Side-chain replacements in a minibinder against a RelE/ParE family toxin

The target was a bacterial type II toxin-antitoxin system RelE/ParE family toxin.

Target sequence: MLIADCVTIACPYPHTTTMSINHFACADTQALFYGRRVARFANIERVALRKLQQLHSAANLNFLRTPPGNRLEALKGDRQGQHSIRINDQWRICFVWHNGTASQVEIVDYHD

Starting minibinder sequence: SKEIREIYKEYFEIAKAAGNIDLLYKLPELHKQYLKYNPGASEEEVVKFLRAQLELQKEIYKETQEFLKKEKEENQ

Backbone model:
Amino acid sequence: MLIADCVTIACPYPHTTTMSINHFACADTQALFYGRRVARFANIERVALRKLQQLHSAANLNFLRTPPGNRLEALKGDRQGQHSIRINDQWRICFVWHNGTASQVEIVDYHD
Amino acid sequence: SKEIREIYKEYFEIAKAAGNIDLLYKLPELHKQYLKYNPGASEEEVVKFLRAQLELQKEIYKETQEFLKKEKEENQ
Repeated sequence: MLIADCVTIACPYPHTTTMSINHFACADTQALFYGRRVARFANIERVALRKLQQLHSAANLNFLRTPPGNRLEALKGDRQGQHSIRINDQWRICFVWHNGTASQVEIVDYHD
Repeated sequence: SKEIREIYKEYFEIAKAAGNIDLLYKLPELHKQYLKYNPGASEEEVVKFLRAQLELQKEIYKETQEFLKKEKEENQ
């Protein structure tokens, strides 16, 4: 199987490959994103993966306001400079957004 | 493989329908990073991962289109 063959089908003009997620602050979040099972995330796995994919696919922050259940929020205090999107009442995905790129991506227990 | 090419075709059609050209490049990069993170992955494991990404993107597209439709109706 050749990745280059699949890319050629999609676009005749090469473009610099970009990733919206370029850095994980949490090894468990990274493992989950790349297809490994993570025990502490087992109950949220499907929703977390959907939200991580939305983050990875976003061209800008406004894409994340849809659907509104994401509750995109700029964080304050100890996480000043970060944003979050909601998984459920307990879990959020936190990240730093800069120039089309998400970094310090982490699934965080927000039940406190 | 033929399965992987079909997954890419479906994914690219969703990207075109959404008008998100950056999305065209994200699956190939994700595929590349998956292989780097999982160097022993079999073709079945790769297909399963890529299929899961395609299905997630379908859900995202459907949810987004439903939301945008509701906004148009409310604004008319």

All structures and binding outcomes described here were predicted by computer, not measured.

The first design, Arg5Trp+Glu59Asp+Ile60Val, scored far below the starting binder. In the binder's third helix, Glu59 had formed a salt bridge with target Arg46 and Ile60 had rested against target Gln53 and Gln54, while Arg5 in the first helix only grazed the toxin. The shorter aspartate and valine may have lacked reach, but the complex could not be modelled reliably.

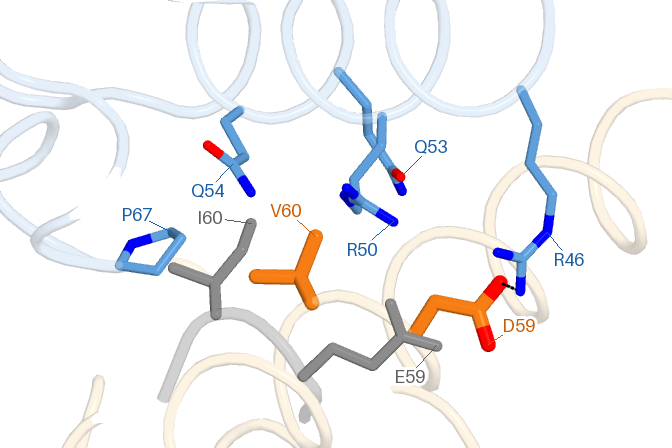
Ile60Val and Glu59Asp near target Arg46, Arg50, Gln53 and Gln54, with old side chains gray, new ones orange and target residues blue. Here and below, any dashes link polar atoms that lie close in one sampled model; some don't hold up in repeat predictions, and the text doesn't count them.

With Leu30Gln, in the second helix, computed binding went up sharply, and this design became the incumbent. Leucine had lain against target Phe33 and Tyr34. Glutamine kept the Phe33 contact, met target His56 and hydrogen bonded to target Gln53. Its amide probably suited a site where aromatic and polar groups lie side by side.

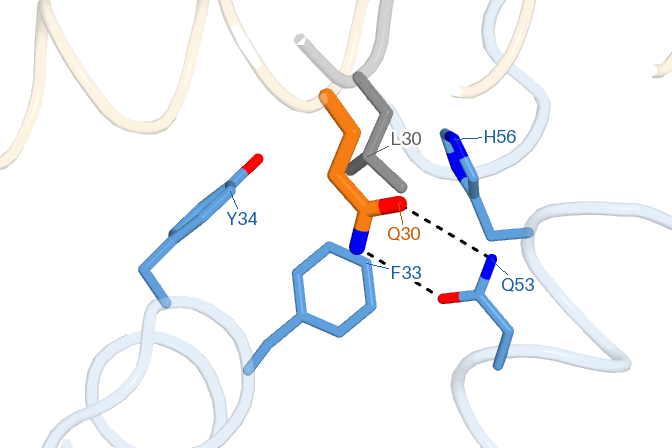
Leu30Gln among target Phe33, Tyr34, Gln53 and His56.

Tyr25Leu+Glu59Trp+Glu63His scored far below the new incumbent. Tyr25, in the second helix, had contacted target Cys11 and Thr18, and Glu63, in the third, had paired with target Arg50. No dependable structure emerged, although removing acids that faced the toxin's arginines was a plausible cause.

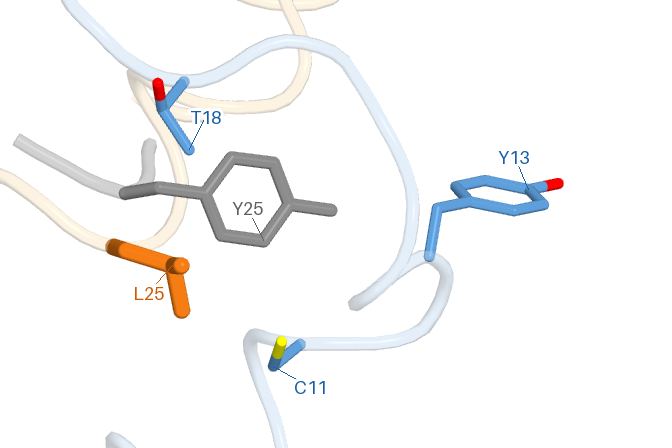
Tyr25Leu beside target Cys11, Tyr13 and Thr18.

Asp22Val, early in the second helix, brought computed binding down. Valine settled against target Ala59, which aspartate had only brushed, while binder Gln57 lost its packing against target Gln53. The added nonpolar contact apparently did not repay what was lost.

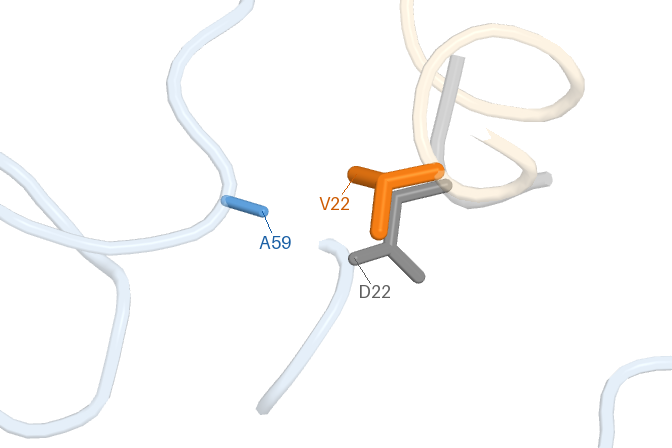
Asp22Val next to target Ala59.

Glu29Phe, in the same helix, scored below the incumbent. The ring retained glutamate's contact with target Met19 and added target His56, and binder Gln57 switched from packing against target Gln53 to hydrogen bonding with it. These contacts did not readily explain the decline.

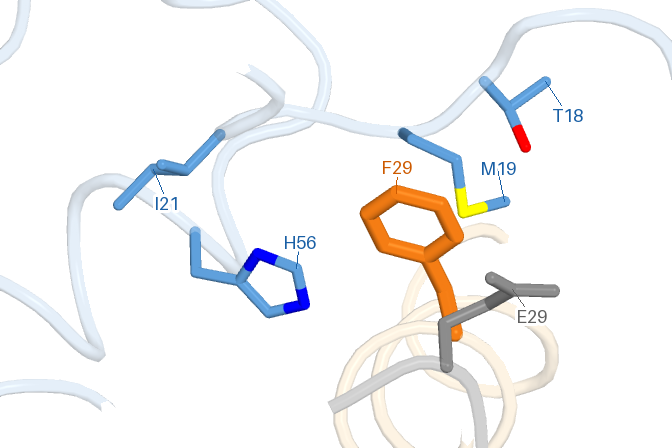
Glu29Phe with target Met19 and His56.

For Gln30Leu+Tyr37Ile+Phe67Tyr, computed binding went down steeply. Leu30 could not hydrogen bond to target Gln53. At the end of the second helix, Tyr37 had spanned target Gln30, Ala31, Tyr34 and Arg36, of which isoleucine reached only Tyr34, and neighbouring binder Asn38 lost its hydrogen bond to that residue's backbone. Tyr67, in the third helix, preserved the contacts with target Thr66 and Pro68, making the other replacements likelier causes.

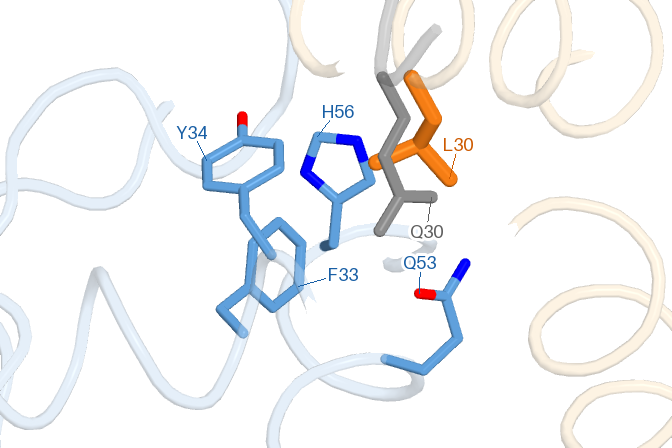
Gln30Leu among target Phe33, Tyr34, Gln53 and His56.

Asn20Leu, in the loop after the first helix, left computed binding essentially unchanged. Asparagine had skimmed target Ser57 and Phe63, whereas leucine lay more firmly against Phe63. This hydrophobic pairing brought no evident benefit and was not kept.

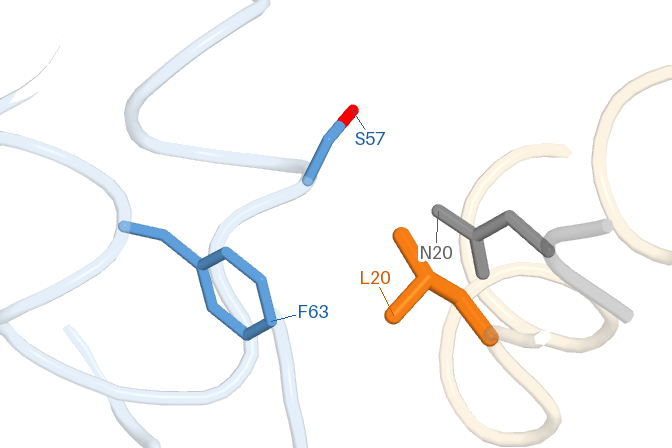
Asn20Leu near target Ser57 and Phe63.

Leu56Glu, in the third helix, scored far below the incumbent. Leucine had nestled against target Leu49, Arg50 and Gln53, and the variant could not be placed with confidence. Despite the nearby arginine, this site probably needed a nonpolar side chain, since burying a carboxylate is costly.

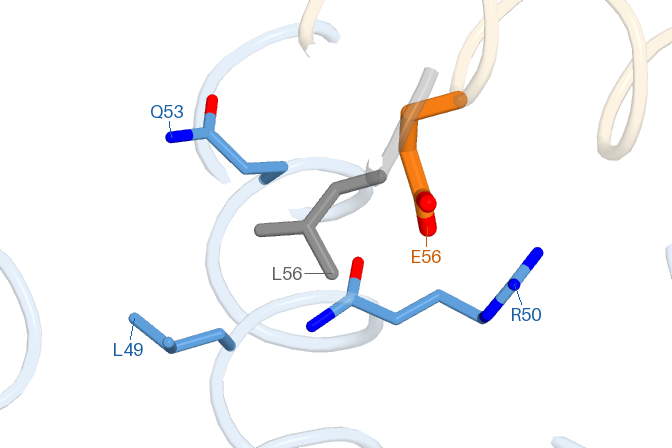
Leu56Glu facing target Leu49, Arg50 and Gln53.

With Leu24Tyr+Tyr25Phe+Tyr34Val, all in the second helix, computed binding went far down. Leu24 had lacked a stable partner, Tyr25 had touched target Cys11 and Thr18, and binder Tyr34 had leaned on target Tyr34. Without a trustworthy structure, the effects of added bulk, a missing hydroxyl and a lost ring could not be separated.

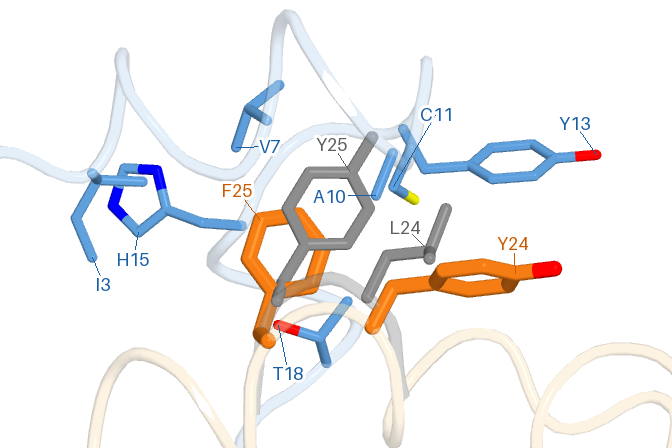
Tyr25Phe and Leu24Tyr near target Val7, Cys11, Tyr13 and Thr18.

Leu24Ile+Tyr37Phe+Thr64Tyr scored about level with the incumbent, which was retained. Ile24 reached target Cys11 and Tyr64, in the third helix, reached target Thr66, both from previously unengaged positions. Phe37 still covered target Gln30 and Tyr34, and its backbone hydrogen bonded to target Arg36, suggesting that the hydroxyl was dispensable.

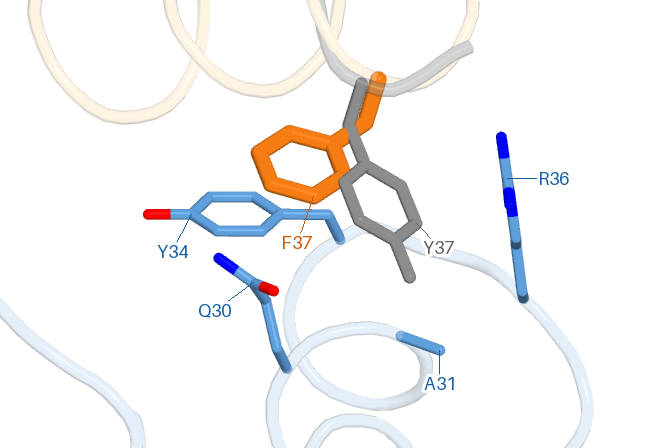
Tyr37Phe against target Gln30, Ala31, Tyr34 and Arg36.

Gln30Arg+Tyr37Phe+Tyr61Leu sent computed binding down sharply. Arg30 kept glutamine's contacts and added a hydrogen bond to the backbone of target Phe33, Phe37 kept tyrosine's partners, and position 61 in the third helix had no lasting contact before or after. However, binder Leu56 and Gln57 stopped packing against target Gln53, perhaps because the long arginine disturbed that region.

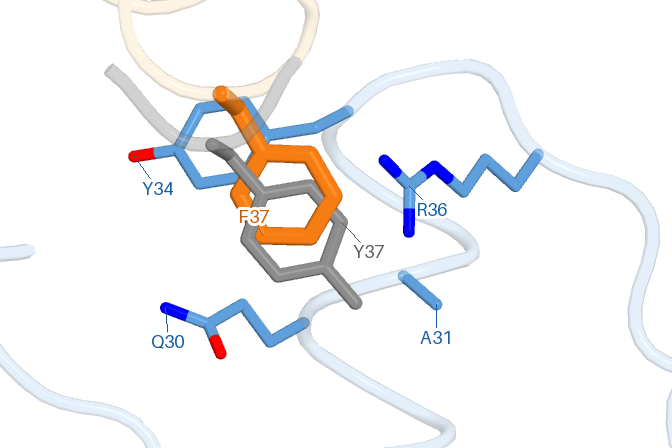
Tyr37Phe beside target Gln30, Ala31, Tyr34 and Arg36.

The design Ile21Val+Tyr37Trp+Glu63Asp scored far below the incumbent. Val21, at the start of the second helix, made only a glancing contact with target His15. Trp37 traded packing against target Arg36 for a backbone hydrogen bond, and Asp63 held the salt bridge to target Arg50 but lost target Pro67. Either the larger ring or the shorter acid may have fitted poorly.

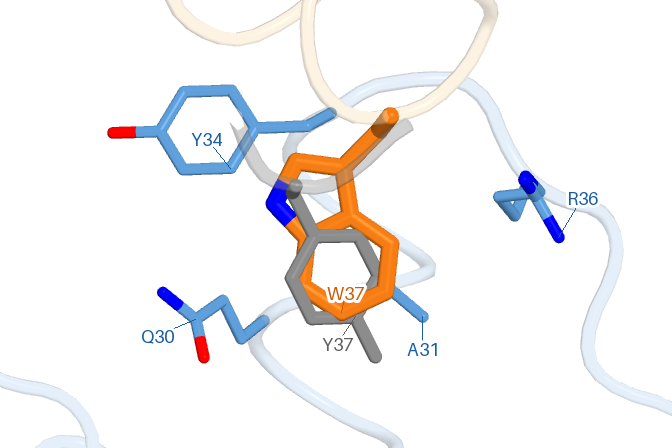
Tyr37Trp with target Gln30, Ala31, Tyr34 and Arg36.

After Tyr34Ile+Glu59Arg+Ile60Ala, computed binding went down heavily, and no reliable arrangement was found. The replacements removed the ring that met target Tyr34, put a positive charge opposite target Arg46, and truncated the side chain covering target Arg50, Gln53 and Gln54. Any of these could have contributed.

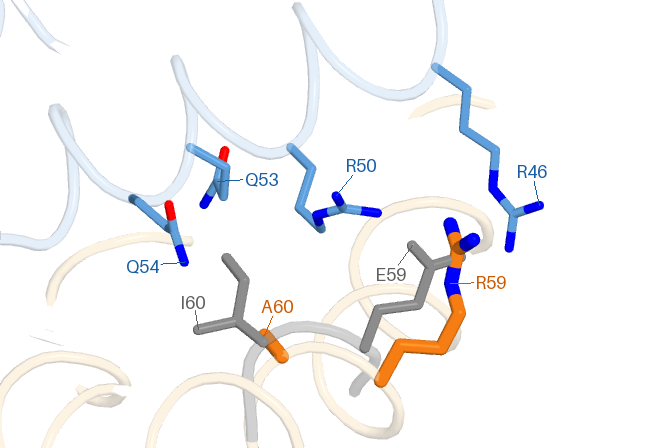
Ile60Ala and Glu59Arg, laid onto the earlier design's pose, near target Arg46, Arg50, Gln53 and Gln54.

Ala17Leu+Gln30Leu+Tyr37Phe came in far below the incumbent. Position 17, in the first helix, remained without a regular partner, and Phe37 matched tyrosine's contacts. Leu30 again gave up the hydrogen bond to target Gln53, which also lost its packing with binder Leu56 and Gln57, so the return to leucine was the likeliest cause.

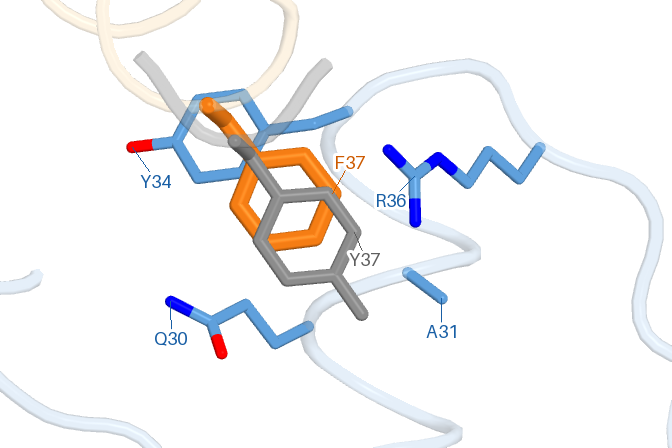
Tyr37Phe near target Gln30, Ala31, Tyr34 and Arg36.

Gln30Arg alone drove computed binding far down. Arginine bonded to the backbone of target Phe33 but here not to target Gln53, which gained other hydrogen bonds yet lost its packing with binder Leu56 and Gln57. Because the earlier arginine design had fared badly even with the Gln53 bond intact, glutamine's size and neutrality probably mattered alongside its hydrogen bonding.

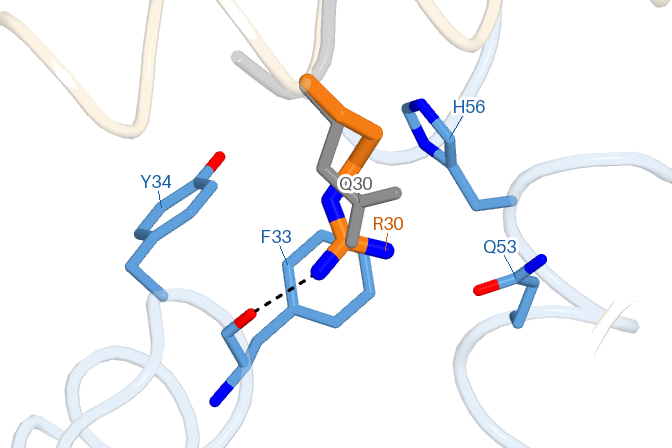
Gln30Arg among target Phe33, Tyr34, Gln53 and His56.

Gln33Met+Tyr37Phe+Gln57Thr scored below the incumbent. Met33, in the second helix, lay against target Tyr34 as glutamine had, and Phe37 stayed on target Gln30 and Tyr34 but left Ala31. In the third helix, Thr57 lost glutamine's hydrogen bond to target Ser57 and scarcely reached target Gln53, suggesting that it was too short.

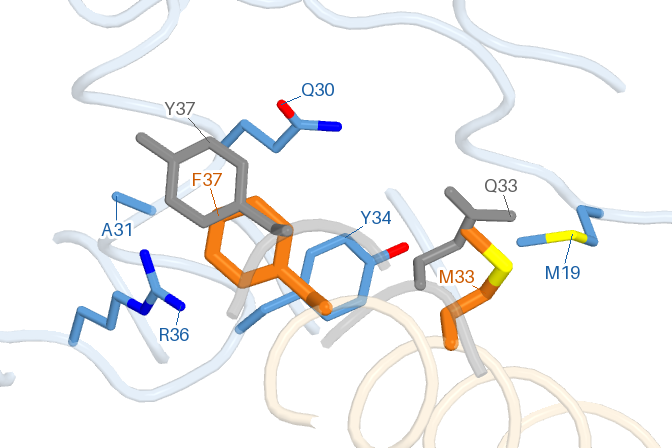
Tyr37Phe and Gln33Met near target Met19, Gln30, Tyr34 and Arg36.

With Pro28Ala+Tyr37Phe+Phe67Tyr, computed binding went up, and this design became the incumbent. Ala28 lightly touched target Ile3 and Val7, where proline had made no consistent contact, while Phe37 and Tyr67 retained their predecessors' partners. In the first helix, binder Tyr8 gained target Val7, Phe12 gained target Pro12, and Tyr11 hydrogen bonded to target Gln53. Removing proline from the second helix may have let the helices settle better, although that replacement was never tested alone.

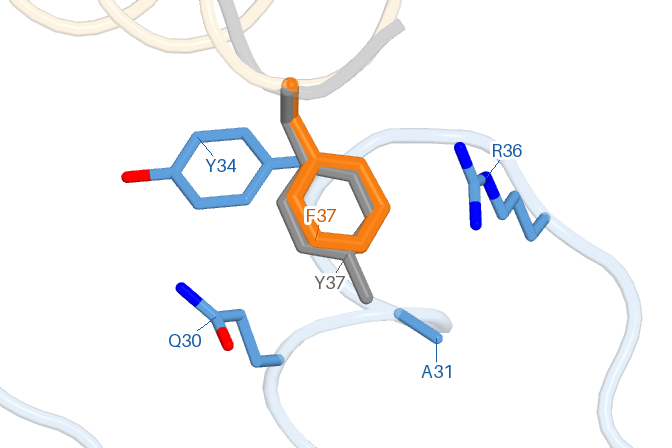
Tyr37Phe alongside target Gln30, Ala31, Tyr34 and Arg36.

Arg5Ala+Glu29Asp+Tyr34Phe scored on a par with this incumbent and was not adopted. Binder positions 5 and 29 made only marginal contacts before and after, and Phe34 met target Tyr34 just as tyrosine had. The ring therefore seemed sufficient without its hydroxyl.

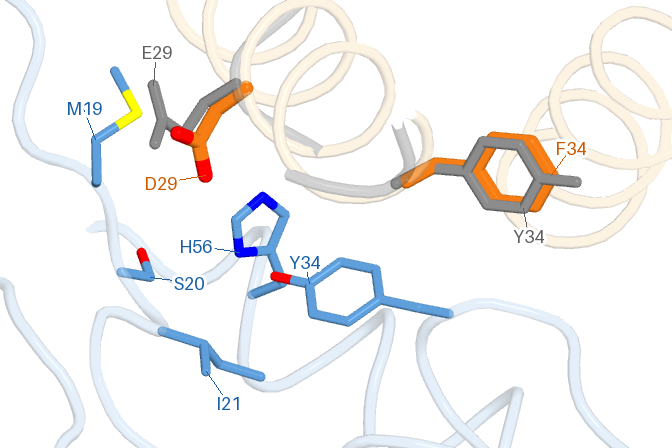
Glu29Asp and Tyr34Phe near target Ser20, Ile21, Tyr34 and His56.

The best design overall carried Pro28Ala+Leu30Gln+Tyr37Phe+Phe67Tyr. It scored far above the starting binder, and its interface was predicted with confidence.

Final sequence: SKEIREIYKEYFEIAKAAGNIDLLYKLAEQHKQYLKFNPGASEEEVVKFLRAQLELQKEIYKETQEYLKKEKEENQ

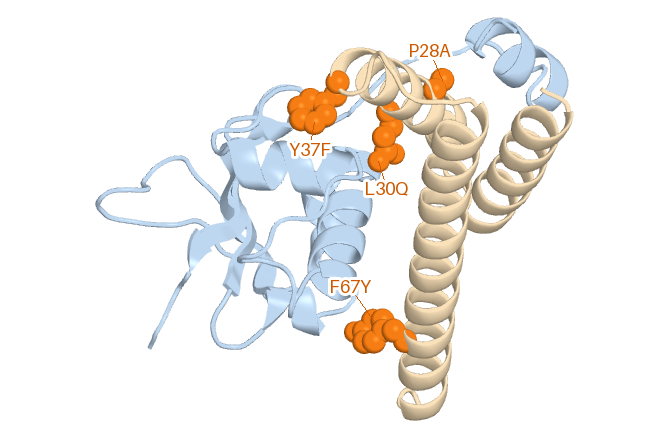
The whole final complex, with the target pale blue, the binder pale orange and side chains that differ from the start as orange spheres.

Taken together, the predictions favored a binder organized around target Gln53. Single replacements gave the clearest evidence: binder position 30 preferred a neutral glutamine, touching target Phe33 and bonding to Gln53, over leucine or arginine, and position 56 preferred nonpolar leucine over glutamate. Combined replacements pointed, less certainly, to binder Ile60 for packing, Gln57 for reaching target Ser57, and glutamates at 59 and 63 opposite target Arg46 and Arg50.

Around target Tyr34, the predictions favored phenylalanine or tyrosine at binder positions 34 and 37, and the best design also had alanine rather than proline at 28 and tyrosine at 25 and 67. They disfavored designs that shortened the central side chains or removed the acids facing the arginines. Extra hydrophobic contact at binder positions 20, 22 or 29 left computed binding level or lower, so these sites offered no substitute for a close polar and nonpolar fit at the centre.